The target was an FeS cluster biogenesis domain-containing protein.

Target sequence: MKIEVTEQAQAKLEKYVEADKKILLDLDDGFGRYSDEGTCALLTKFRILVLDEGADLSDYSVHLESPIGTIYFKDSAKAFLDDGMSLKVDPKTQLLVFSNTKEIIDKSVNIIDAK

Starting nanobody, numbered sequentially along the chain: QVQLVESGGGLVQAGGSLRLSCAASGRILYILVMGWYRQAPGKQRELVAAINSGDEIKYGDFVKGRFTISRGNAKNTVYLQMNSLSVEDTAVYYCAAVVFEPDSDGYIFSISDEYWGQGTQVTVSS

Here is the predicted structure of the unmutated complex.
């Protein structure tokens, strides 16, 4: 399964790829080991989660092939996936935008480096 | 645009059981998370149980195996089976959901939003 990553979006992730970090396109829904469960477990948000090379990715069994290598995605969010997904950069906000063939899914995808 | 309707609350004696229901309706592309919170007078709202679109489940620590969340045949419905109730379980129980819905045109963007029901009272008498 493939995801388009524009040159501008690749530039934002380049340093993590060069450092051999794991890059996850992650729906933080309050479930799972890397969730930011804070005070509001019902808020859900897409993020790029950056993890160390040895991190446990067992919950992220969907692998998206991209120009920057594999982007990991959790099975529980697979309803958002189709054959025309993209990560682009909003020129106004400079945030990543995740879309599929039907719609823009999240206009403000932050990059979270969890080390 | 989205409504959550709870039912099944009421008065029950300690040690008894209740089954709560919640149905979501409206312009919904996906239900991402659905579940139950409760609030007793003078206390903060707290998680009881939640289930995501991948059927992963979490419970509040106080549940201790007494409650079970489940999804109905229609994916827009959840149930909460509450067993071994005690007076400390007296609260208003709210259904809540995170819903991915179409924008005003239905075709260009979608956003996720948090929705809450009006709540159903559960009262446990000793």

All structures and effects on binding described here are a prediction model's best guesses, and none was measured.

The first step was E56D, in the binder's CDR2, and the variant's predicted engagement with the target held about steady. E56 had rested against target F31 and hydrogen bonded to target S76, while lying close to the like charge of target D29. The shorter aspartate kept only the F31 contact. Losing a hydrogen bond and easing a repulsion may have roughly cancelled out. The starting design remained the baseline.

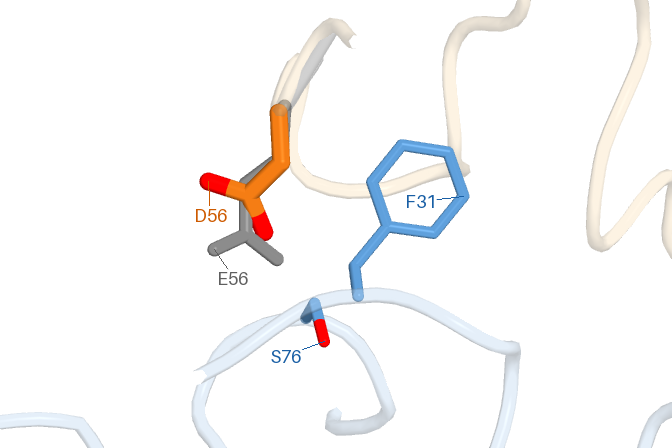
E56D beside target F31 and S76, with the old side chain in gray, the new one in orange and the target's residues in blue. These views use one predicted model apiece and draw its polar contacts as dashes; only those that persist from model to model count as bonds in the text.

For A96E, at the start of CDR3, the predicted change in binding was a large decrease. The small alanine had sat against target L42. With glutamate there, the binder could not be placed reliably on the target, so there were no new contacts to interpret. A longer, charged side chain probably fitted poorly in a tight space next to a leucine, and A96 was retained.

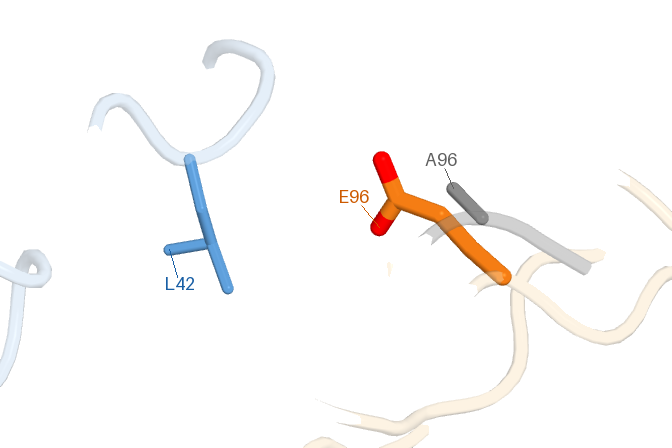
The A96E replacement, shown with target L42.

Checked in silico, S53L in CDR2 looked like an upgrade. The serine had made a hydrogen bond to the backbone of target S76, which leucine gave up for light contact with target S76, A79 and F80. A nonpolar side chain may have suited the helical A79 and F80 patch better than a hydroxyl did, although such faint contacts did not fully explain the gain. S53L became part of the baseline.

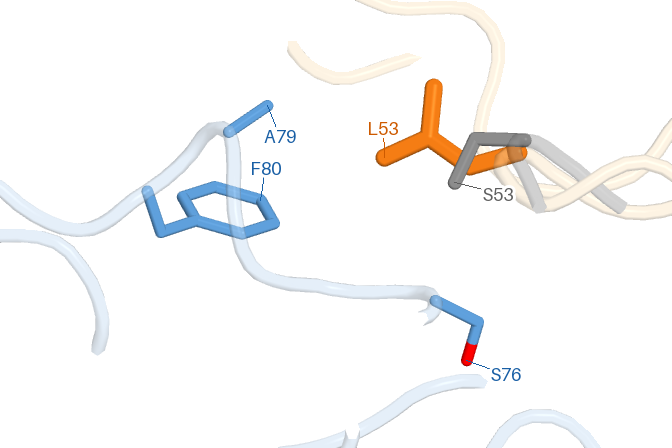
S53L with target S76, A79 and F80.

With F109Y in CDR3, modelled engagement stayed about the same. In the new baseline, F109 only grazed target I104 and I105, whereas the tyrosine lay against target K107. Elsewhere, binder E56 lost its contact with target F31. Tyrosine keeps the aromatic ring and adds a hydroxyl, and here that seemed to rearrange contacts without any net benefit. The replacement was not kept.

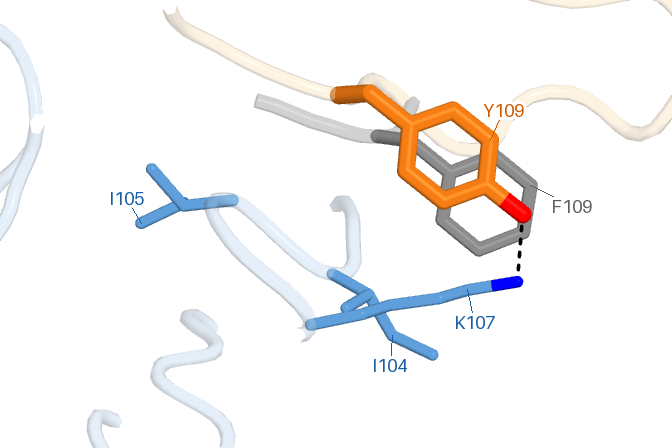
F109Y with target I104, I105 and K107.

The computed effect of N52T, in CDR2, was a steep drop in binding. N52 had done two jobs, hydrogen bonding to target D29 and lying against the ring of target F31. The threonine variant gave no trustworthy model of the complex. Threonine is also polar, but it branches close to the backbone and has less reach than asparagine, so it plausibly could not serve both partners. The baseline kept N52.

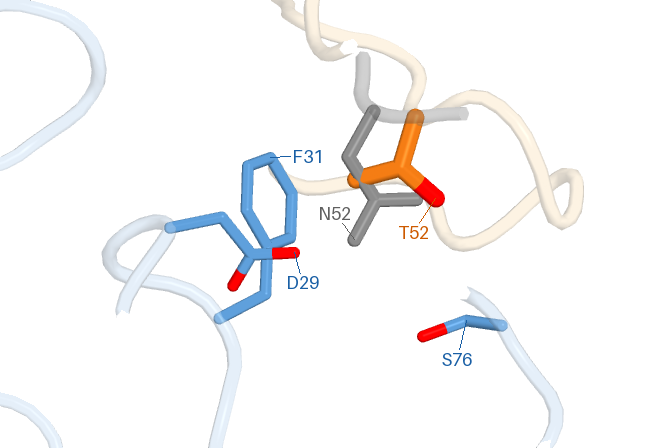
N52T with target D29, F31 and S76.

In the model, G54H in the same loop came out as a downgrade. Glycine had only brushed target S76, while histidine pressed against that residue and hydrogen bonded to its backbone. Binder Y37 also gained hydrogen bonds to the backbone of target A41 and L42, and binder I111 reached target F80. Against this, binder Y30 lost both its hydrogen bond to the backbone of target A79 and its contact with target F80, and binder F100 came off target I105. Making room for histidine may have cost interactions worth more than those it added, and the glycine stayed.

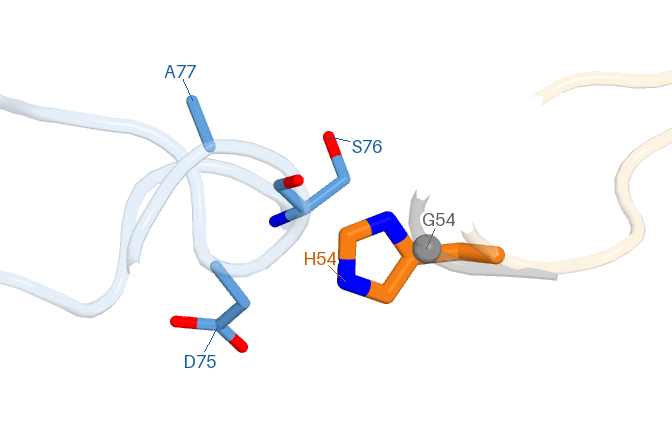
G54H with target D75, S76 and A77.

The next step was L53F, and the variant's predicted hold on the target weakened. Where leucine had lightly touched target S76, A79 and F80, phenylalanine settled on A79 alone, and binder E56 lost its contact with target F31. Since leucine had outperformed serine as well, this CDR2 position appeared to suit a moderately sized nonpolar side chain better than either a small polar one or a rigid ring. L53 was carried on.

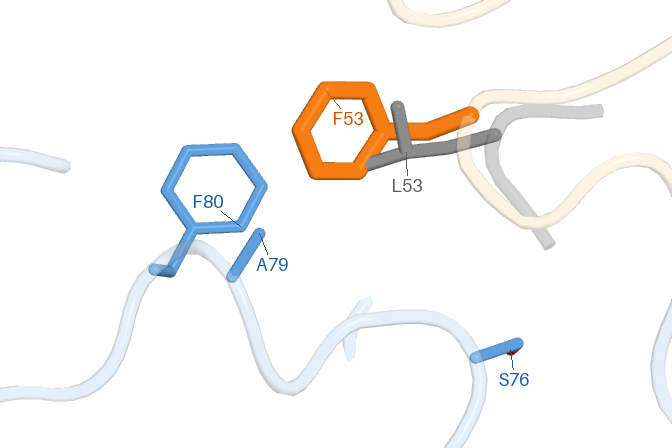
L53F with target S76, A79 and F80.

For K58Y, at the end of CDR2, the expected change in binding was a decrease. Lysine had laid its chain along target F31 and hydrogen bonded to the backbone of target G30. Tyrosine preserved the packing but lost the bond, and binder E56 again came away from target F31. That E56 contact had also disappeared with F109Y at no evident cost, so the missing hydrogen bond was the likelier cause. The baseline did not change.

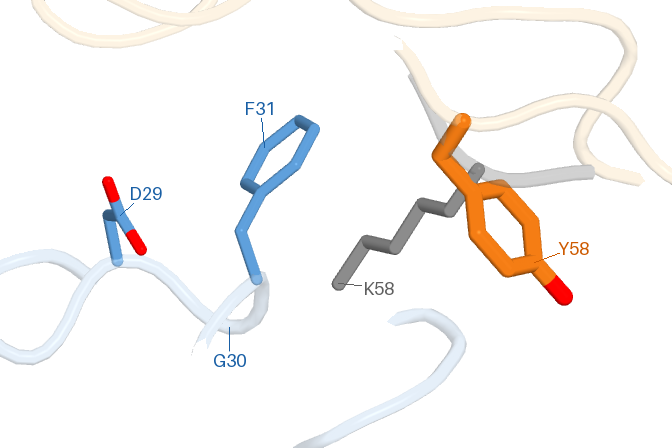
K58Y with target D29, G30 and F31.

Assessed computationally, I108S in CDR3 looked like an improvement. The isoleucine had made only glancing contact with target I104, and the serine had no consistent contact with the target at all. Further along the loop, however, binder I111 now rested on target T44. The benefit may have been indirect, with a small polar residue replacing a little-used hydrophobic one and letting the loop settle differently. I108S joined S53L in the baseline.

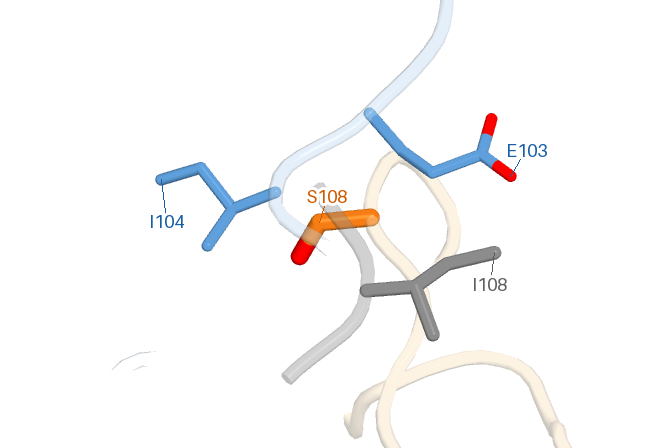
I108S with target E103 and I104.

With E114P, near the end of CDR3, predicted engagement grew stronger. The glutamate had leaned on target A41 and L42, whereas proline contacted only L42, and binder V33 lost its own contact with that leucine. The contacts alone therefore did not account for the gain. Proline may have helped by removing a charge beside a nonpolar patch, by stiffening the base of the loop, or both. E114P was added to the baseline.

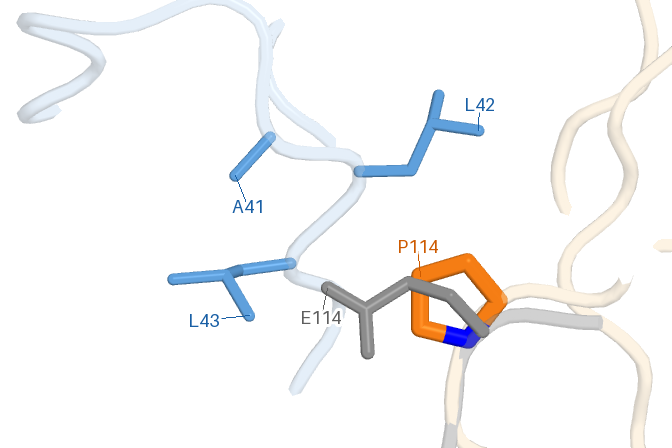
E114P with target A41, L42 and L43.

F109Y was then tried on this updated baseline, and the computed change in binding was essentially none. Binder F109 by now lay against target E103, and tyrosine did the same, while binder E56 lost its packing against target S76. In two different backgrounds the added hydroxyl had made little difference, suggesting that either aromatic residue was acceptable here. Phenylalanine was left in place.

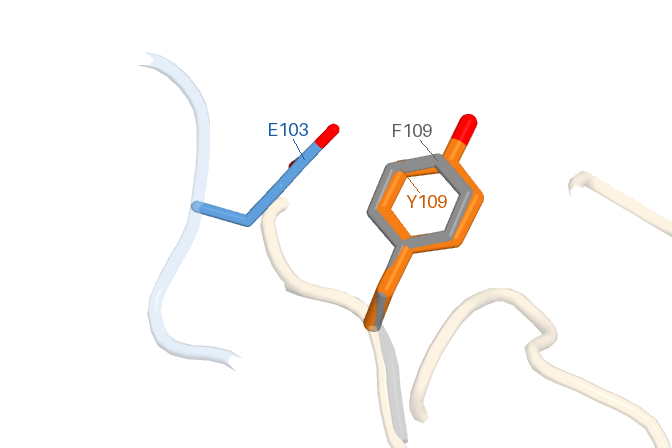
F109Y with target E103.

In silico, F100I in CDR3 looked like a major downgrade. The phenylalanine had spanned target F80, on a helix, and target E103 and I105, on a strand. Isoleucine reached only F80. Binder Y30 also lost its hydrogen bond to the backbone of target A79, and a new contact between binder I111 and target K45 did not make up the difference. Hydrophobic character alone was apparently insufficient, probably because a shorter, branched side chain could not bridge the two surfaces as the ring had. The replacement was set aside.

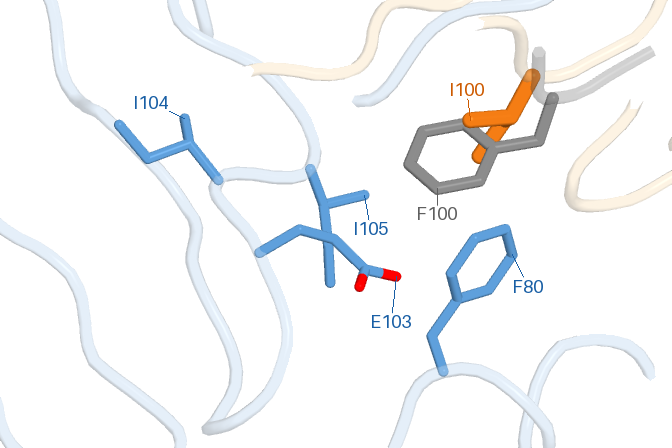
F100I with target F80, E103, I104 and I105.

At the same position, the F100D variant's modelled engagement also faded. Aspartate lost all of the ring's packing and put a negative charge near target E103. Binder L32 gained contact with target L27, while binder I111 left target T44. Both replacements pointed to a need for the ring's reach, although the contacts did not explain why aspartate cost less than isoleucine. F100 remained in the baseline.

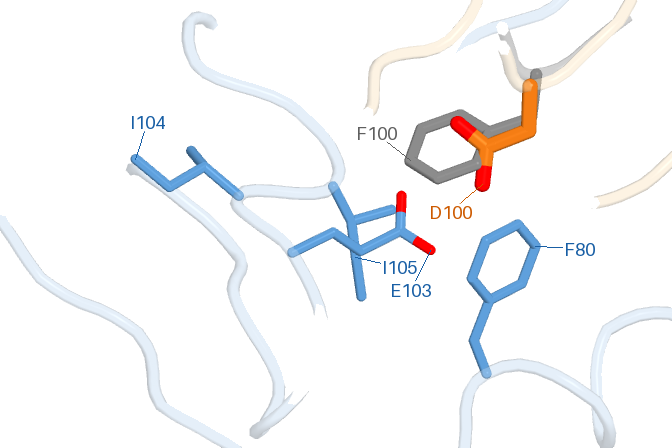
F100D with target F80, E103, I104 and I105.

For A50M, at the start of CDR2, the prediction was little or no change in binding. Alanine had scarcely reached target F31, and the longer methionine lay against both F31 and target L42. At the same time, binder V33 lost its contact with target F31, and binder E56 no longer packed against target S76 or sat near the like charge of target D29. Methionine seemed largely to take over packing that a neighbour had already supplied, and it was not adopted.

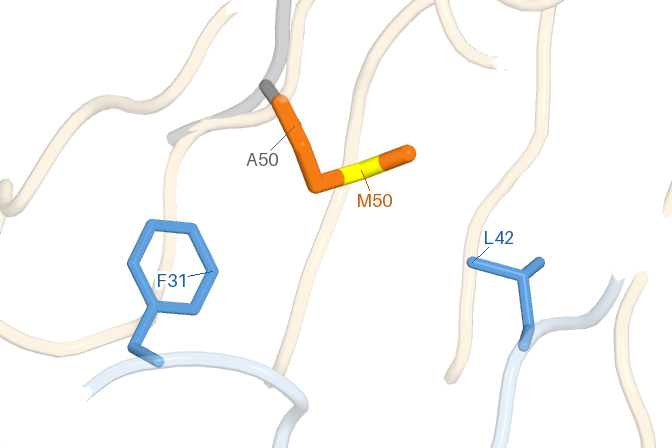
A50M with target F31 and L42.

Checked in the model, I111Q in CDR3 came out as a downgrade. Isoleucine had nestled against target T44 and F46, while glutamine found no lasting contact, and the binder shifted on the target. Binder F109 moved onto target T44, K45 and F46. In CDR2, G54 lost its backbone-to-backbone hydrogen bond with target S76, and E56 lost both its hydrogen bond and its packing with that serine. A nonpolar side chain at 111 probably helped to hold an orientation that suited both loops, and I111 was kept.

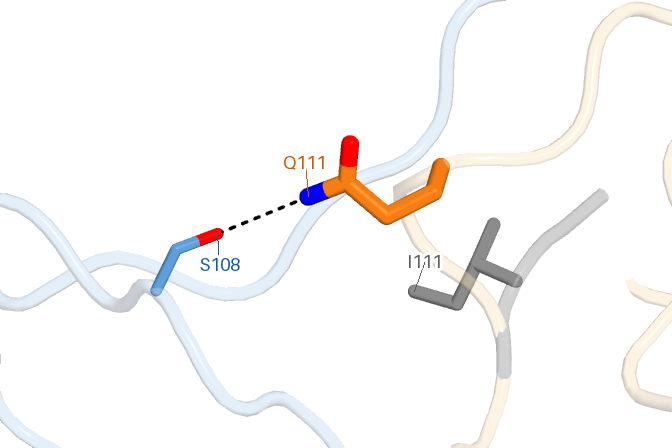
I111Q with target S108, showing the old binder laid onto the new pose.

The best design overall was S53L+I108S+E114P. It was predicted to bind far better than the starting nanobody, and its interface was modelled with confidence.

Final sequence: QVQLVESGGGLVQAGGSLRLSCAASGRILYILVMGWYRQAPGKQRELVAAINLGDEIKYGDFVKGRFTISRGNAKNTVYLQMNSLSVEDTAVYYCAAVVFEPDSDGYSFSISDPYWGQGTQVTVSS

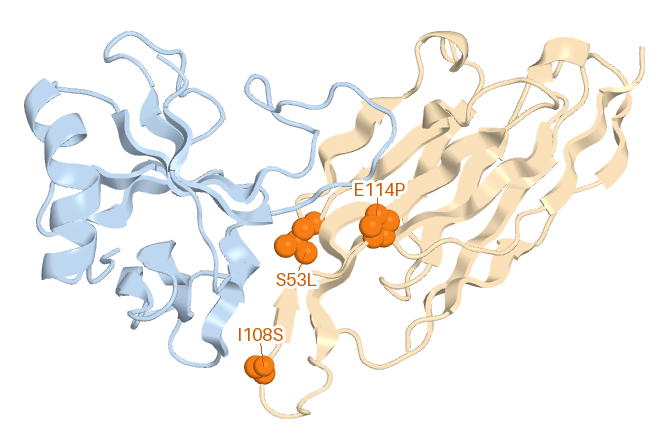
The whole final complex, with the target in pale blue, the binder in pale orange and the side chains changed by S53L+I108S+E114P as orange spheres.

The predictions favored a binder that covered the target's nonpolar F31, L42 and F80 and made well-placed hydrogen bonds around them. Target F80 was surrounded by binder Y30, L32, L53 and F100. Position 100 did best with an aromatic ring that also reached target E103 and I105, and position 53 with a medium-sized aliphatic side chain. Target F31 was met by binder V33, N52 and K58, where the preferred chemistry was an amide at 52 to bond with target D29 and a long, flexible donor at 58 to reach the backbone of target G30. Glycine at binder position 54 allowed a backbone hydrogen bond with target S76.

Target L42 was covered by binder Y37, V98, P114 and W116, and the predictions favored compact, uncharged residues near it, namely alanine at 96 and proline at 114. Elsewhere in CDR3 they favored a nonpolar side chain at 111, against target T44 and F46, and a small polar one at 108. The binder tolerated A50M, E56D and F109Y without gaining from them, while its positions 30, 32, 33, 37, 98 and 116 were never varied, so their roles rested on modelled contacts alone. The predictions argued most strongly against glutamate at 96, threonine at 52 and isoleucine at 100, and also against aspartate at 100, glutamine at 111 and the ring side chains tried at 53, 54 and 58.